# Antibody Fv variants against a Caudoviricetes DNA ligase

Target, DNA ligase (possibly a single domain): MARPSTPKMPVSKTLISEVLQRVSNAKTKAAKVEILQEYKSPALTKILLCNFAKSIGFVFPSGETPYTPSERPAGVEHQLLFTEHRMIDKMITKTVNGVTLYGCSGAPKPRIQQIKKEQLWIQLLEVLHADEAAILDAIKDKQLHKRYKITRQNVIDAFPELGLQDE

Starting Fv: VH: QVQLVQSGAEVKKPGASVKVSCKASGYTFTKYSIHWVRQAPGQGLEWVGWINPYSGVTFYAQKFRGRVTMTRDTSISTAYMELSRLRSDDTAVYYCARLLTYLRGENDAYWGRGTLVTVSS VL: QAVLTQPPSVSGAPGQRVTISCTGSSSNTGAFLGFHWYQQLPGTAPKLLIYGNDKRPSGVPDRFSGSKSGTSASLAITGLQAEDEADYYCQSEDNYSPEWVFGGGTQLTVL

In silico complex, binder last:
């Protein structure tokens, strides 16, 4: 039985996984772009940048991260990427003309020891909603395509300011 | 060198439409969004919207939705902004610009000289 | 509509240092691309002075500098010169829409 039309959810309360699922399910490029633009947030754009930008990498080994996904019951609030996406800056590098820079600001040296970054990564994955933690672990290895039908071109069309077209 | 050359000044009556052009040279036109920004006399800069010239995808500031249409002709590297149902408070200089992206290593911004649109009865 | 707040005017004598502030709203925090600064001389199009909070494009003198603290940005001009008399705008990208936002502008007078 078909459900009534889904109510529009505020950007601040929508899980990134729900946004990406709506984009994935859309039947046309135009519809995917509209959904991406409608749900734009710092979290969404950071996730897409980290997954699709060739020059952005995580400082962790490839392969599934050994963390315990959250099993918190219904009605217990999880941490959300809407606020926790800022932690990603501590976990990434950006390569510019063969030079490795740290974080979104592009510092020449890491400000946090590697062992501490690994601890923070596990802690982050374990406090997030399980579906959002899965997204983070997927983008670490650029594997978003295994979960969602979203192309690099969809992101370029929606968010040209990211500059993915410059790579 | 990157250049954005805009069409000449226009005088319009309320209720009419205006279409301003912006011809790009010195770079691959389809790679970079074109933004439109206006400035009423004695006022600040106001963003109108952008167009992605490759795909034709646009995004407009909420204030202008329903009245503005941005298009391009890639064969002549030209972007257009059309504003309809003009009012006297649409009197402004309209700029086209190629603005910044995050992943670009060296960044700059390139602006046209502006096109004065005067709306008077 | 989202707004970046700037003082309407500032002034300084030749050789002095002036600063111009830019305060973002909850949706315009410079979170991704940072804050950018443009100079507009009378009768001309804007020119980029600072991008990404603190980076200068080629050709911009190092007496122009930018910084960010929290949701606020600052443009500093040292060694103030008569030709610096202009309007200055900050700009960011909205956090929650594909919109771009300019500040209201600051008129710099060189005394």
């Amino acid at each position: 039985m078909a459900r009534p039309s889904t109510p529009k959810m505020p950007v601040s309360k929508t899980l990134i996984s729900e946004v990406l699922q709506r984009v994935s399910n859309a039947k046309t490029k135009a519809a995917k772009v509209e959904i991406l633009q409608e749900y734009k947030s710092p979290a969404l754009t950071k996730i897409l940048l980290c997954n699709f930008a060739k020059s952005i990498g995580f400082v962790f080994p490839s392969g599934e991260t050994p963390y315990t996904p959250s099993e918190r019951p219904a009605g217990v609030e999880h941490q959300l990427l809407f606020t926790e996406h800022r932690m990603i800056d501590k976990m990434i590098t950006k390569t510019v003309n063969g030079v490795t820079l740290y974080g979104c600001s592009g510092a020449p040296k890491p400000r946090i020891q590697q062992i501490k970054k690994e601890q923070l990564w596990i802690q982050l994955l374990e406090v997030l909603h399980a579906d959002e933690a899965a997204i983070l672990d997927a983008i670490k290895d650029k594997q978003l395509h295994k979960r969602y039908k979203i192309t690099r071109q969809n992101v370029i069309d929606a968010f040209p300011e990211l500059g993915l077209q410059d790579e | 060198q990157v250049q954005l050359v805009q069409s000449g000044a226009e005088v319009k009556k309320p209720g009419a439409s205006v279409k301003v052009s912006c011809k790009a040279s010195g770079y691959t036109f389809t790679k970079y969004s074109i933004h439109w920004v206006r400035q009423a006399p004695g006022q600040g800069l106001e963003w109108v919207g952008w167009i992605n010239p490759y795909s034709g995808v646009t995004f407009y500031a909420q204030k202008f939705r329903g009245r503005v249409t941005m298009t391009r002709d890639t064969s002549i590297s030209t972007a257009y902004m059309e504003l309809s149902r003009l009012r006297s408070d649409d009197t402004a200089v309209y700029y086209c610009a190629r603005l910044l992206t995050y992943l670009r290593g060296e960044n700059d911004a390139y602006w046209g000289r502006g096109t004065l649109v005067t709306v008077s009865s | 509509q989202a707004v970046l707040t700037q003082p309407p005017s500032v002034s300084g004598a030749p050789g002095q240092r002036v600063t111009i502030s830019c305060t973002g709203s909850s949706s315009n925090t410079g979170a991704f691309l940072g804050f950018h600064w443009y100079q507009q001389l009378p009768g001309t199009a804007p020119k980029l002075l600072i991008y990404g909070n603190d980076k200068r494009p080629s050709g911009v003198p190092d007496r122009f500098s930018g910084s960010k603290s929290g949701t606020s940005a600052s443009l500093a001009i040292t060694g103030l010169q008569a030709e610096d008399e202009a309007d200055y705008y900050c700009q960011s990208e909205d956090n929650y829409s594909p919109e771009w936002v300019f500040g209201g502008g600051t008129q710099l007078t060189v005394l």

The site centred on the target's acidic C-terminal stretch, Asp157 to Asp166, and a patch around Gln37, Pro42 and Leu49. The heavy chain (HC) mainly covered the former and the light chain (LC) the latter. Binder residues carry HC or LC labels and are numbered sequentially along each chain; unlabelled residues belong to the target. All structures and binding outcomes were computed, not measured.

## Design 1: HC T101F, HC L103T

In CDR-H3, HC Thr101 hydrogen-bonded to Asp166, while HC Leu103 lay among Leu49, Ala53 and Leu162 to Leu164. The T101F and L103T substitutions were predicted to reduce affinity sharply. No reliable pose emerged, but losing a hydroxyl and a hydrophobic anchor could both have contributed.

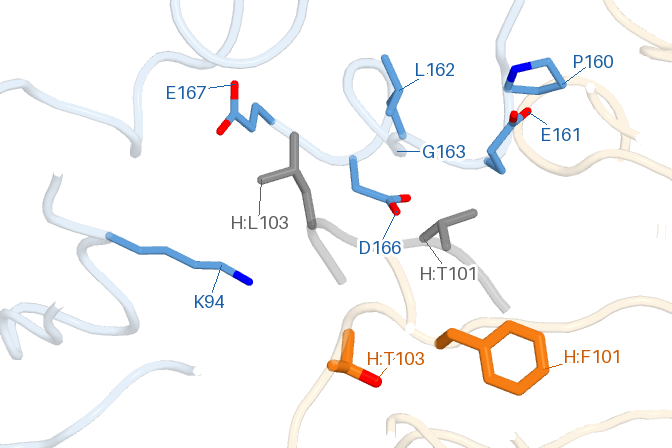
HC T101F and L103T overlaid on the parent pose near Leu162 and Asp166, with old side chains gray, new ones orange and target residues blue. The close-ups each come from a single predicted structure, whose polar contacts are dashed; the description keeps to bonds found in a majority of the models.

## Design 2: HC W50V, LC Y96L

HC Trp50 rested against Pro160, and LC Tyr96 against Ser41, Pro42 and Phe82. Together, W50V and Y96L greatly worsened predicted binding. The pose was uncertain; smaller aliphatic groups probably could not replace rings lying against prolines.

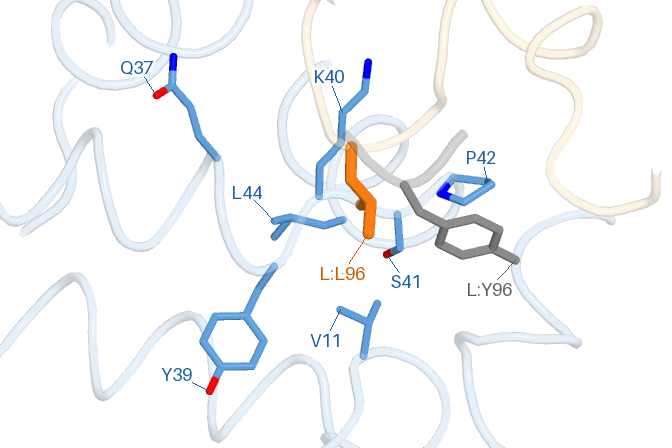
LC Y96L overlaid on the parent pose near Ser41 and Pro42.

## Design 3: LC N95Y

LC Asn95 in CDR-L3 touched Pro42. Following N95Y, the binder was expected to bind more weakly. It could not be placed reliably, so crowding by the larger ring remained a conjecture.

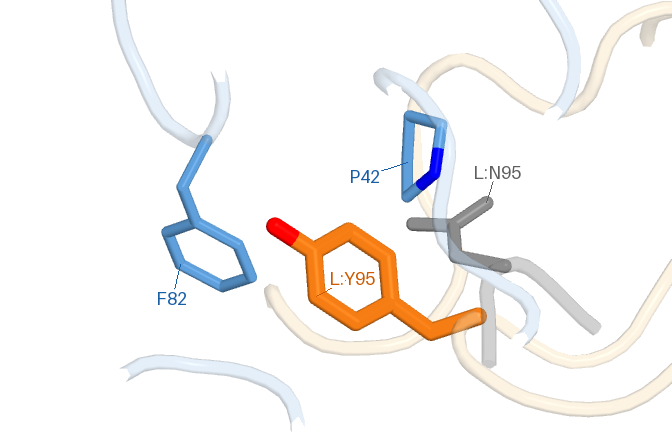
LC N95Y overlaid on the parent pose near Pro42 and Phe82.

## Design 4: HC Y102L, LC S97Y

HC Tyr102 contacted Leu49, Lys94 and Leu162 and hydrogen-bonded to the Cys104 backbone; the LC Ser97 backbone bonded to Lys40. The binder carrying Y102L and S97Y fell far below the parent sequence in modelled binding. Its contacts were unresolved. Leucine lacks the tyrosine hydroxyl, and added bulk may have disturbed CDR-L3.

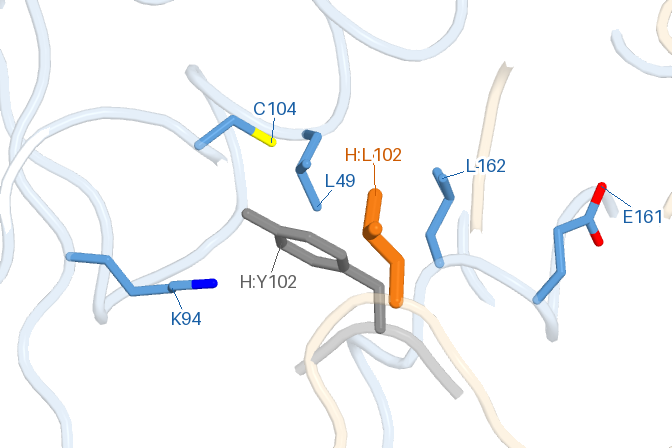
HC Y102L with Leu49, Lys94, Cys104 and Leu162.

## Design 5: HC T101Q, HC Y102D

HC Thr101 packed against Glu161, and HC Tyr102 paired with its backbone. The complex bearing T101Q and Y102D was predicted to be looser than the parent's. No dependable pose resulted, though an aspartate near Glu161 plausibly traded aromatic packing for repulsion.

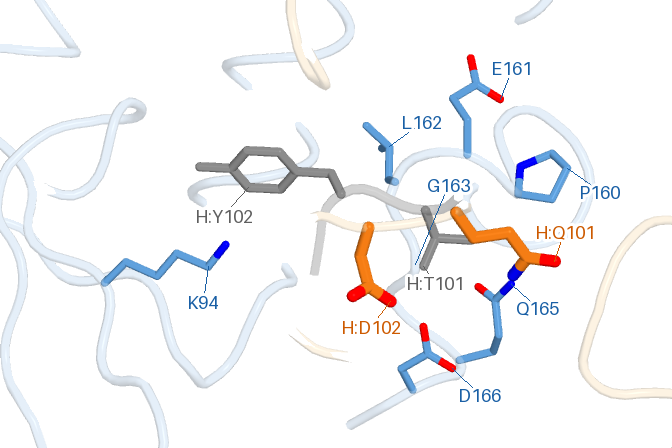
HC T101Q and Y102D overlaid on the parent pose near Lys94, Glu161 and Asp166.

## Design 6: HC K31V, HC S55T

HC Lys31 only grazed Gln165 and Asp166, as HC Ser55 did Asp157. The K31V and S55T substitutions reduced predicted affinity severely. The pose was unresolved, and such light contacts did not explain the size of the loss.

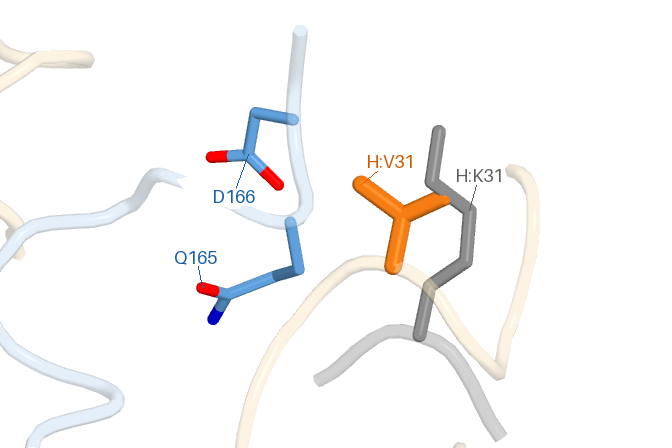
HC K31V with Gln165 and Asp166.

## Design 7: HC K31Y, HC S55R

The same HC residues, bordering Asp166 and Asp157, received larger side chains. K31Y with S55R made computed binding much worse. Without a trustworthy pose, one possible reading was that the lysine's charge suited the acidic tail and that HC position 55 had little room.

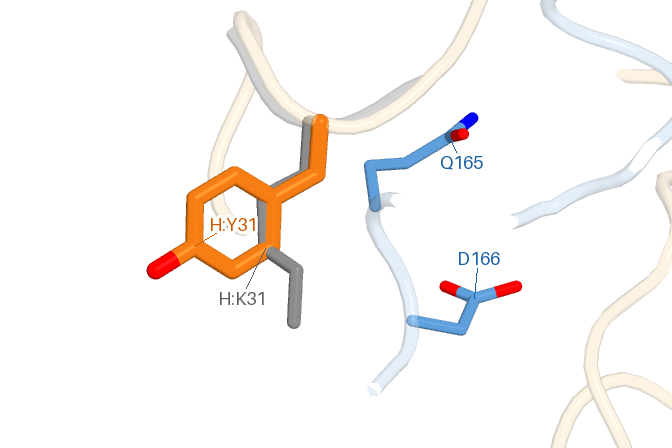
HC K31Y overlaid on the parent pose near Gln165 and Asp166.

## Design 8: HC N52D

HC Asn52 in CDR-H2 lightly touched Ile156, Asp157 and Pro160. Following N52D, the Fv was predicted to bind more weakly. Its placement was uncertain, but since the mutation nearly preserved shape, repulsion from Asp157 was a likely cause.

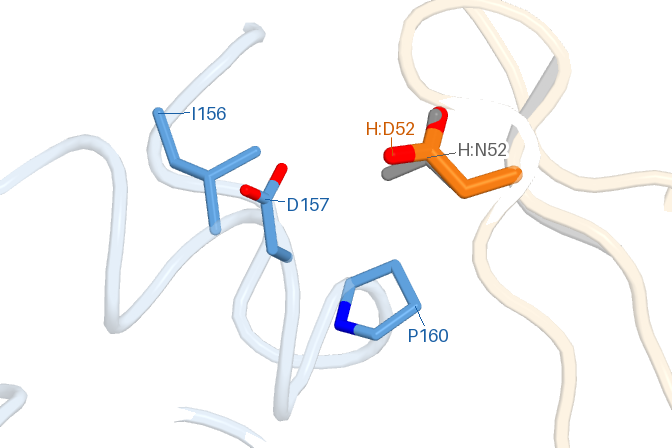
HC N52D overlaid on the parent pose near Ile156, Asp157 and Pro160.

## Design 9: HC F59W

HC Phe59 lay against Gln37. The binder carrying F59W underperformed the parent sequence by a wide margin in predicted binding. No clear pose was obtained; the indole may have been too large for this spot.

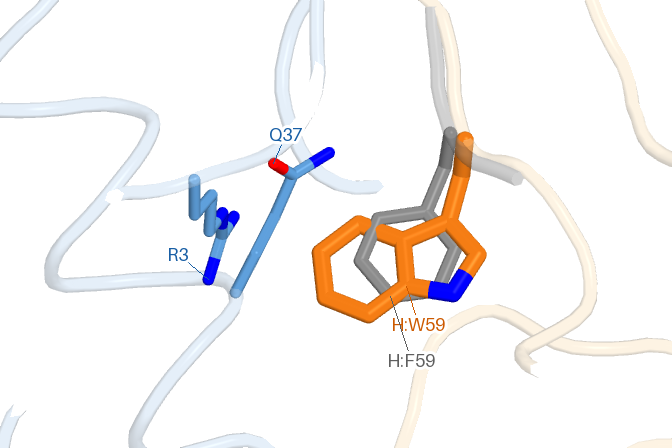
HC F59W with Arg3 and Gln37.

## Design 10: HC R104S

HC Arg104 in CDR-H3 made only glancing contact with Asp166. The complex bearing R104S was predicted to be far tighter than the parent's. The HC Ser104 backbone hydrogen-bonded to Asp166 and LC Trp100 gained contact with Glu161, although HC Tyr32 lost its bond to Asp166. A small residue probably let the loop settle against the tail, outweighing the lost positive charge. This became the parent sequence.

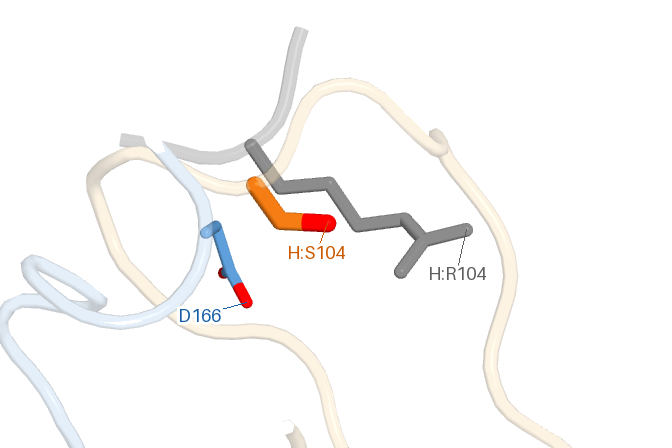
HC R104S with Asp166.

## Design 11: HC Y54W, LC P98L

HC Tyr54 leaned on Gln153, and LC Pro98 on Gln37. The Y54W and P98L substitutions lowered computed affinity drastically. The binding geometry was unclear; either the wider ring or the loss of proline's restraint on CDR-L3 could have been responsible.

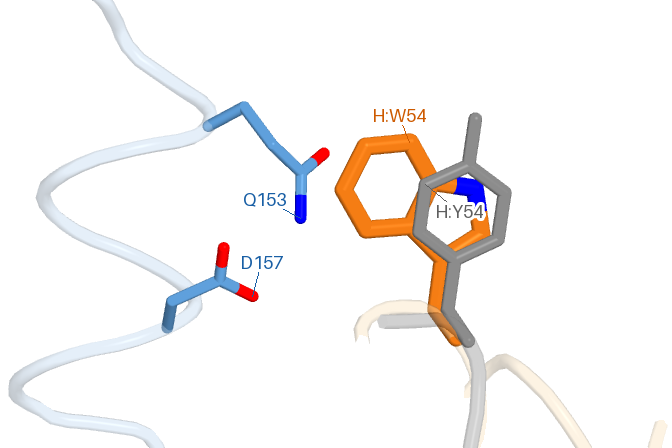
HC Y54W overlaid on the parent pose near Gln153 and Asp157.

## Design 12: HC G105N, LC E93D

HC Gly105 had no consistent target contact, and LC Glu93 just reached Lys40. Together, G105N and E93D greatly improved predicted binding. HC Asn105 brushed Asp166, while LC Asp93 sat near the similarly charged Glu161. These contacts did not explain the gain, and neither mutation was tested alone. Both were carried forward.

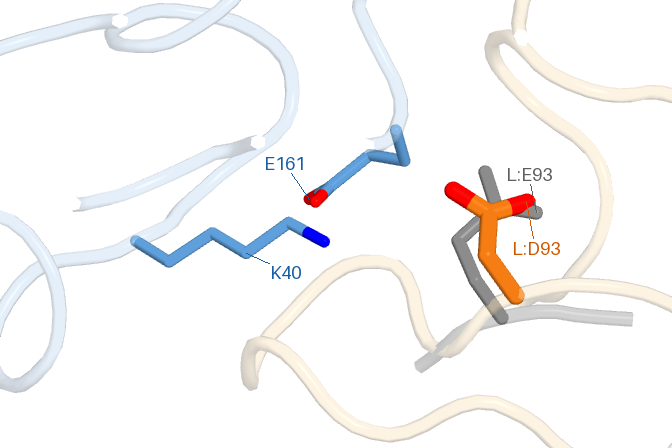
LC E93D with Lys40 and Glu161.

## Design 13: HC K31L, LC F32A

HC Lys31 bordered Gln165 and Asp166, while LC Phe32 in CDR-L1 covered Thr45, Lys46, Leu49 and Leu162. Following K31L and F32A, the binder was expected to bind far more weakly. The pose shifted: HC Leu31 met Glu77, His78 and Val127, LC Ala32 met Ile112, and HC Tyr102 lost its bond to Cys104. Removing the ring, the charge or both may have destabilized the original arrangement.

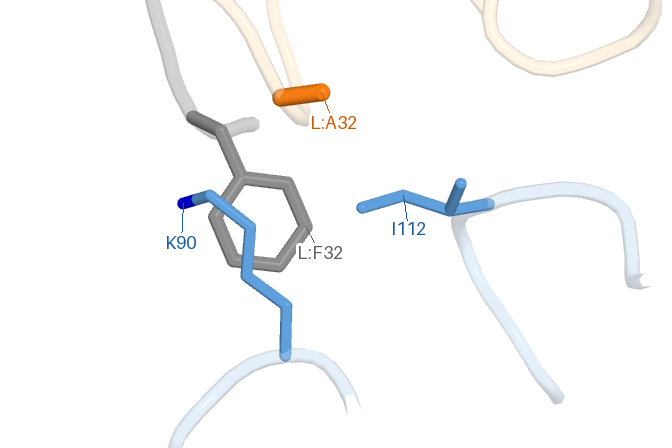
LC F32A near Lys90 and Ile112, with the parent binder overlaid on the new pose.

## Design 14: HC S33V, LC F32I

HC Ser33 now only skimmed Pro160 and Gln165; LC Phe32 occupied the patch around Leu49 and Leu162. The binder carrying S33V and F32I outperformed the parent sequence in modelled binding. HC Val33 packed against Pro160, LC Ile32 met Thr45, Glu161 and Leu162, and LC Asp93 was no longer close to Glu161. Better nonpolar fit or reduced repulsion may have helped. Both mutations joined the parent sequence.

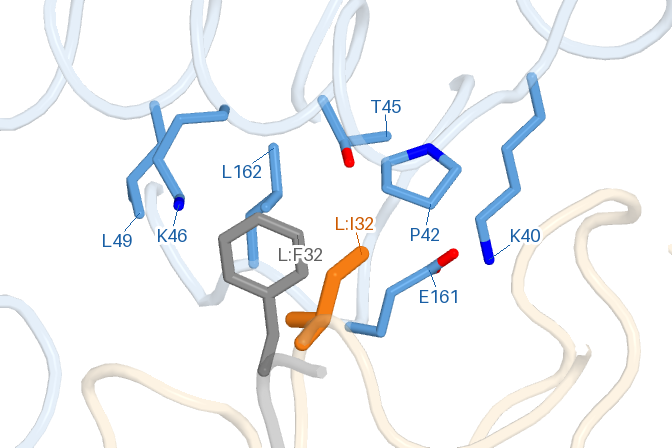
LC F32I with Thr45, Leu49, Glu161 and Leu162.

## Design 15: HC N52D, HC S55E

In this parent, HC Asn52 and HC Ser55 both hydrogen-bonded to Asp157. The complex bearing N52D and S55E was predicted to be far looser. No reliable pose emerged, but replacing donors with carboxylates beside an aspartate was probably repulsive, consistent with design 8.

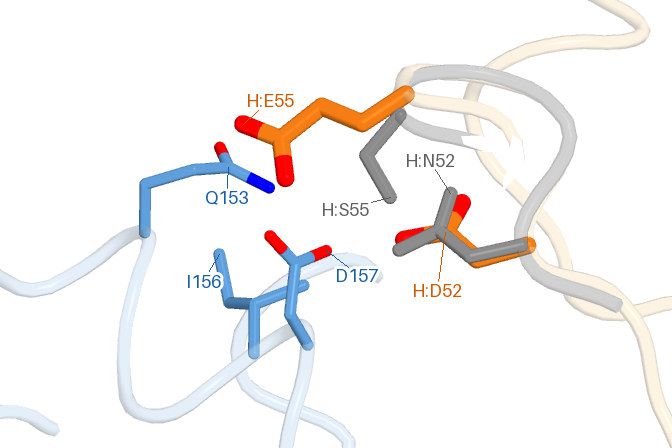
HC N52D and S55E overlaid on the parent pose near Gln153, Ile156 and Asp157.

## Design 16: HC V57S, HC L103I

HC Val57 touched Asp157, and HC Leu103 contacted Leu49, Leu162 to Leu164, and Glu167. The V57S and L103I substitutions reduced predicted affinity. HC Ser57 and HC Asn105 gained hydrogen bonds to the backbones of Asp157 and Asp166, respectively. HC Ile103 kept the backbone bond to Leu162 but lost packing against Leu162 and Leu164, which the new bonds may not have offset.

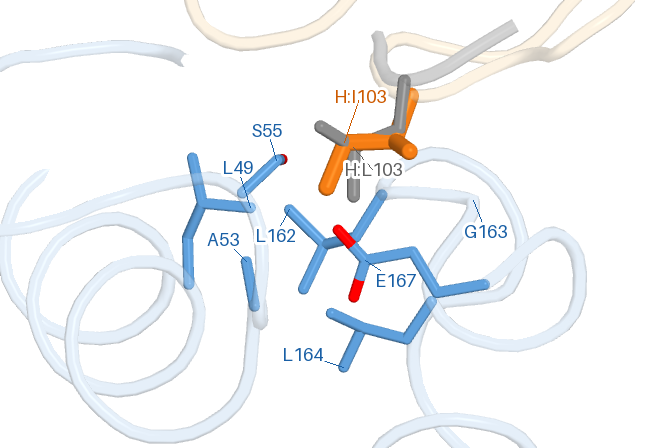
HC L103I with Leu49, Leu162, Leu164 and Glu167.

## What the predictions favored

Design 14 was best overall, with far better predicted binding than the start. It carried HC S33V, R104S and G105N, plus LC F32I and E93D.

Final Fv: VH: QVQLVQSGAEVKKPGASVKVSCKASGYTFTKYVIHWVRQAPGQGLEWVGWINPYSGVTFYAQKFRGRVTMTRDTSISTAYMELSRLRSDDTAVYYCARLLTYLSNENDAYWGRGTLVTVSS VL: QAVLTQPPSVSGAPGQRVTISCTGSSSNTGAILGFHWYQQLPGTAPKLLIYGNDKRPSGVPDRFSGSKSGTSASLAITGLQAEDEADYYCQSDDNYSPEWVFGGGTQLTVL

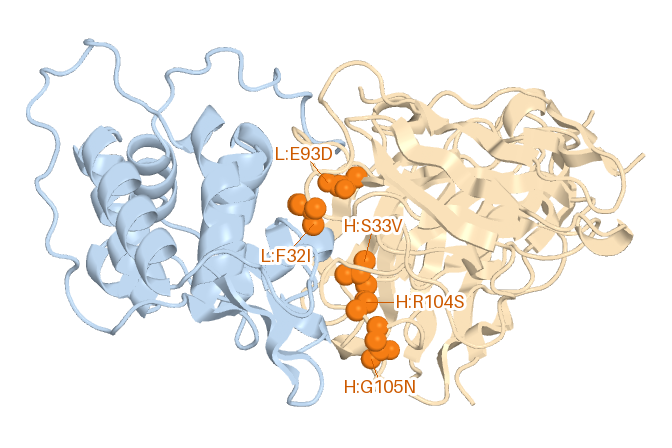
The final complex, with the target pale blue, the binder pale orange and side chains differing from the start as orange spheres.

The predictions favored a CDR-H3 fitted closely to the target's tail: HC Tyr102 and HC Leu103 supplied hydrophobic packing around Leu49 and Leu162 along with backbone pairing, flanked by small hydroxyl residues, HC Thr101 and HC Ser104, bonded to Asp166. Only R104S was isolated as an improvement; the other retained mutations came in pairs.

Elsewhere they favored neutral donors at HC 52 and 55 for Asp157, nonpolar HC Val33 and HC Trp50 for Pro160, and a substantial hydrophobic residue at LC 32. Aromatic LC Tyr96 covered Pro42, HC Phe59 and LC Pro98 met Gln37, and every design replacing HC Lys31 fared worse.

The models argued against acids facing Asp157, arginine at HC 104, and larger rings at HC 59 or LC 95. Paired mutations also suggested avoiding the removal of hydrophobic bulk from HC 50, 102 and 103 or LC 96, and trimming LC 32 to alanine.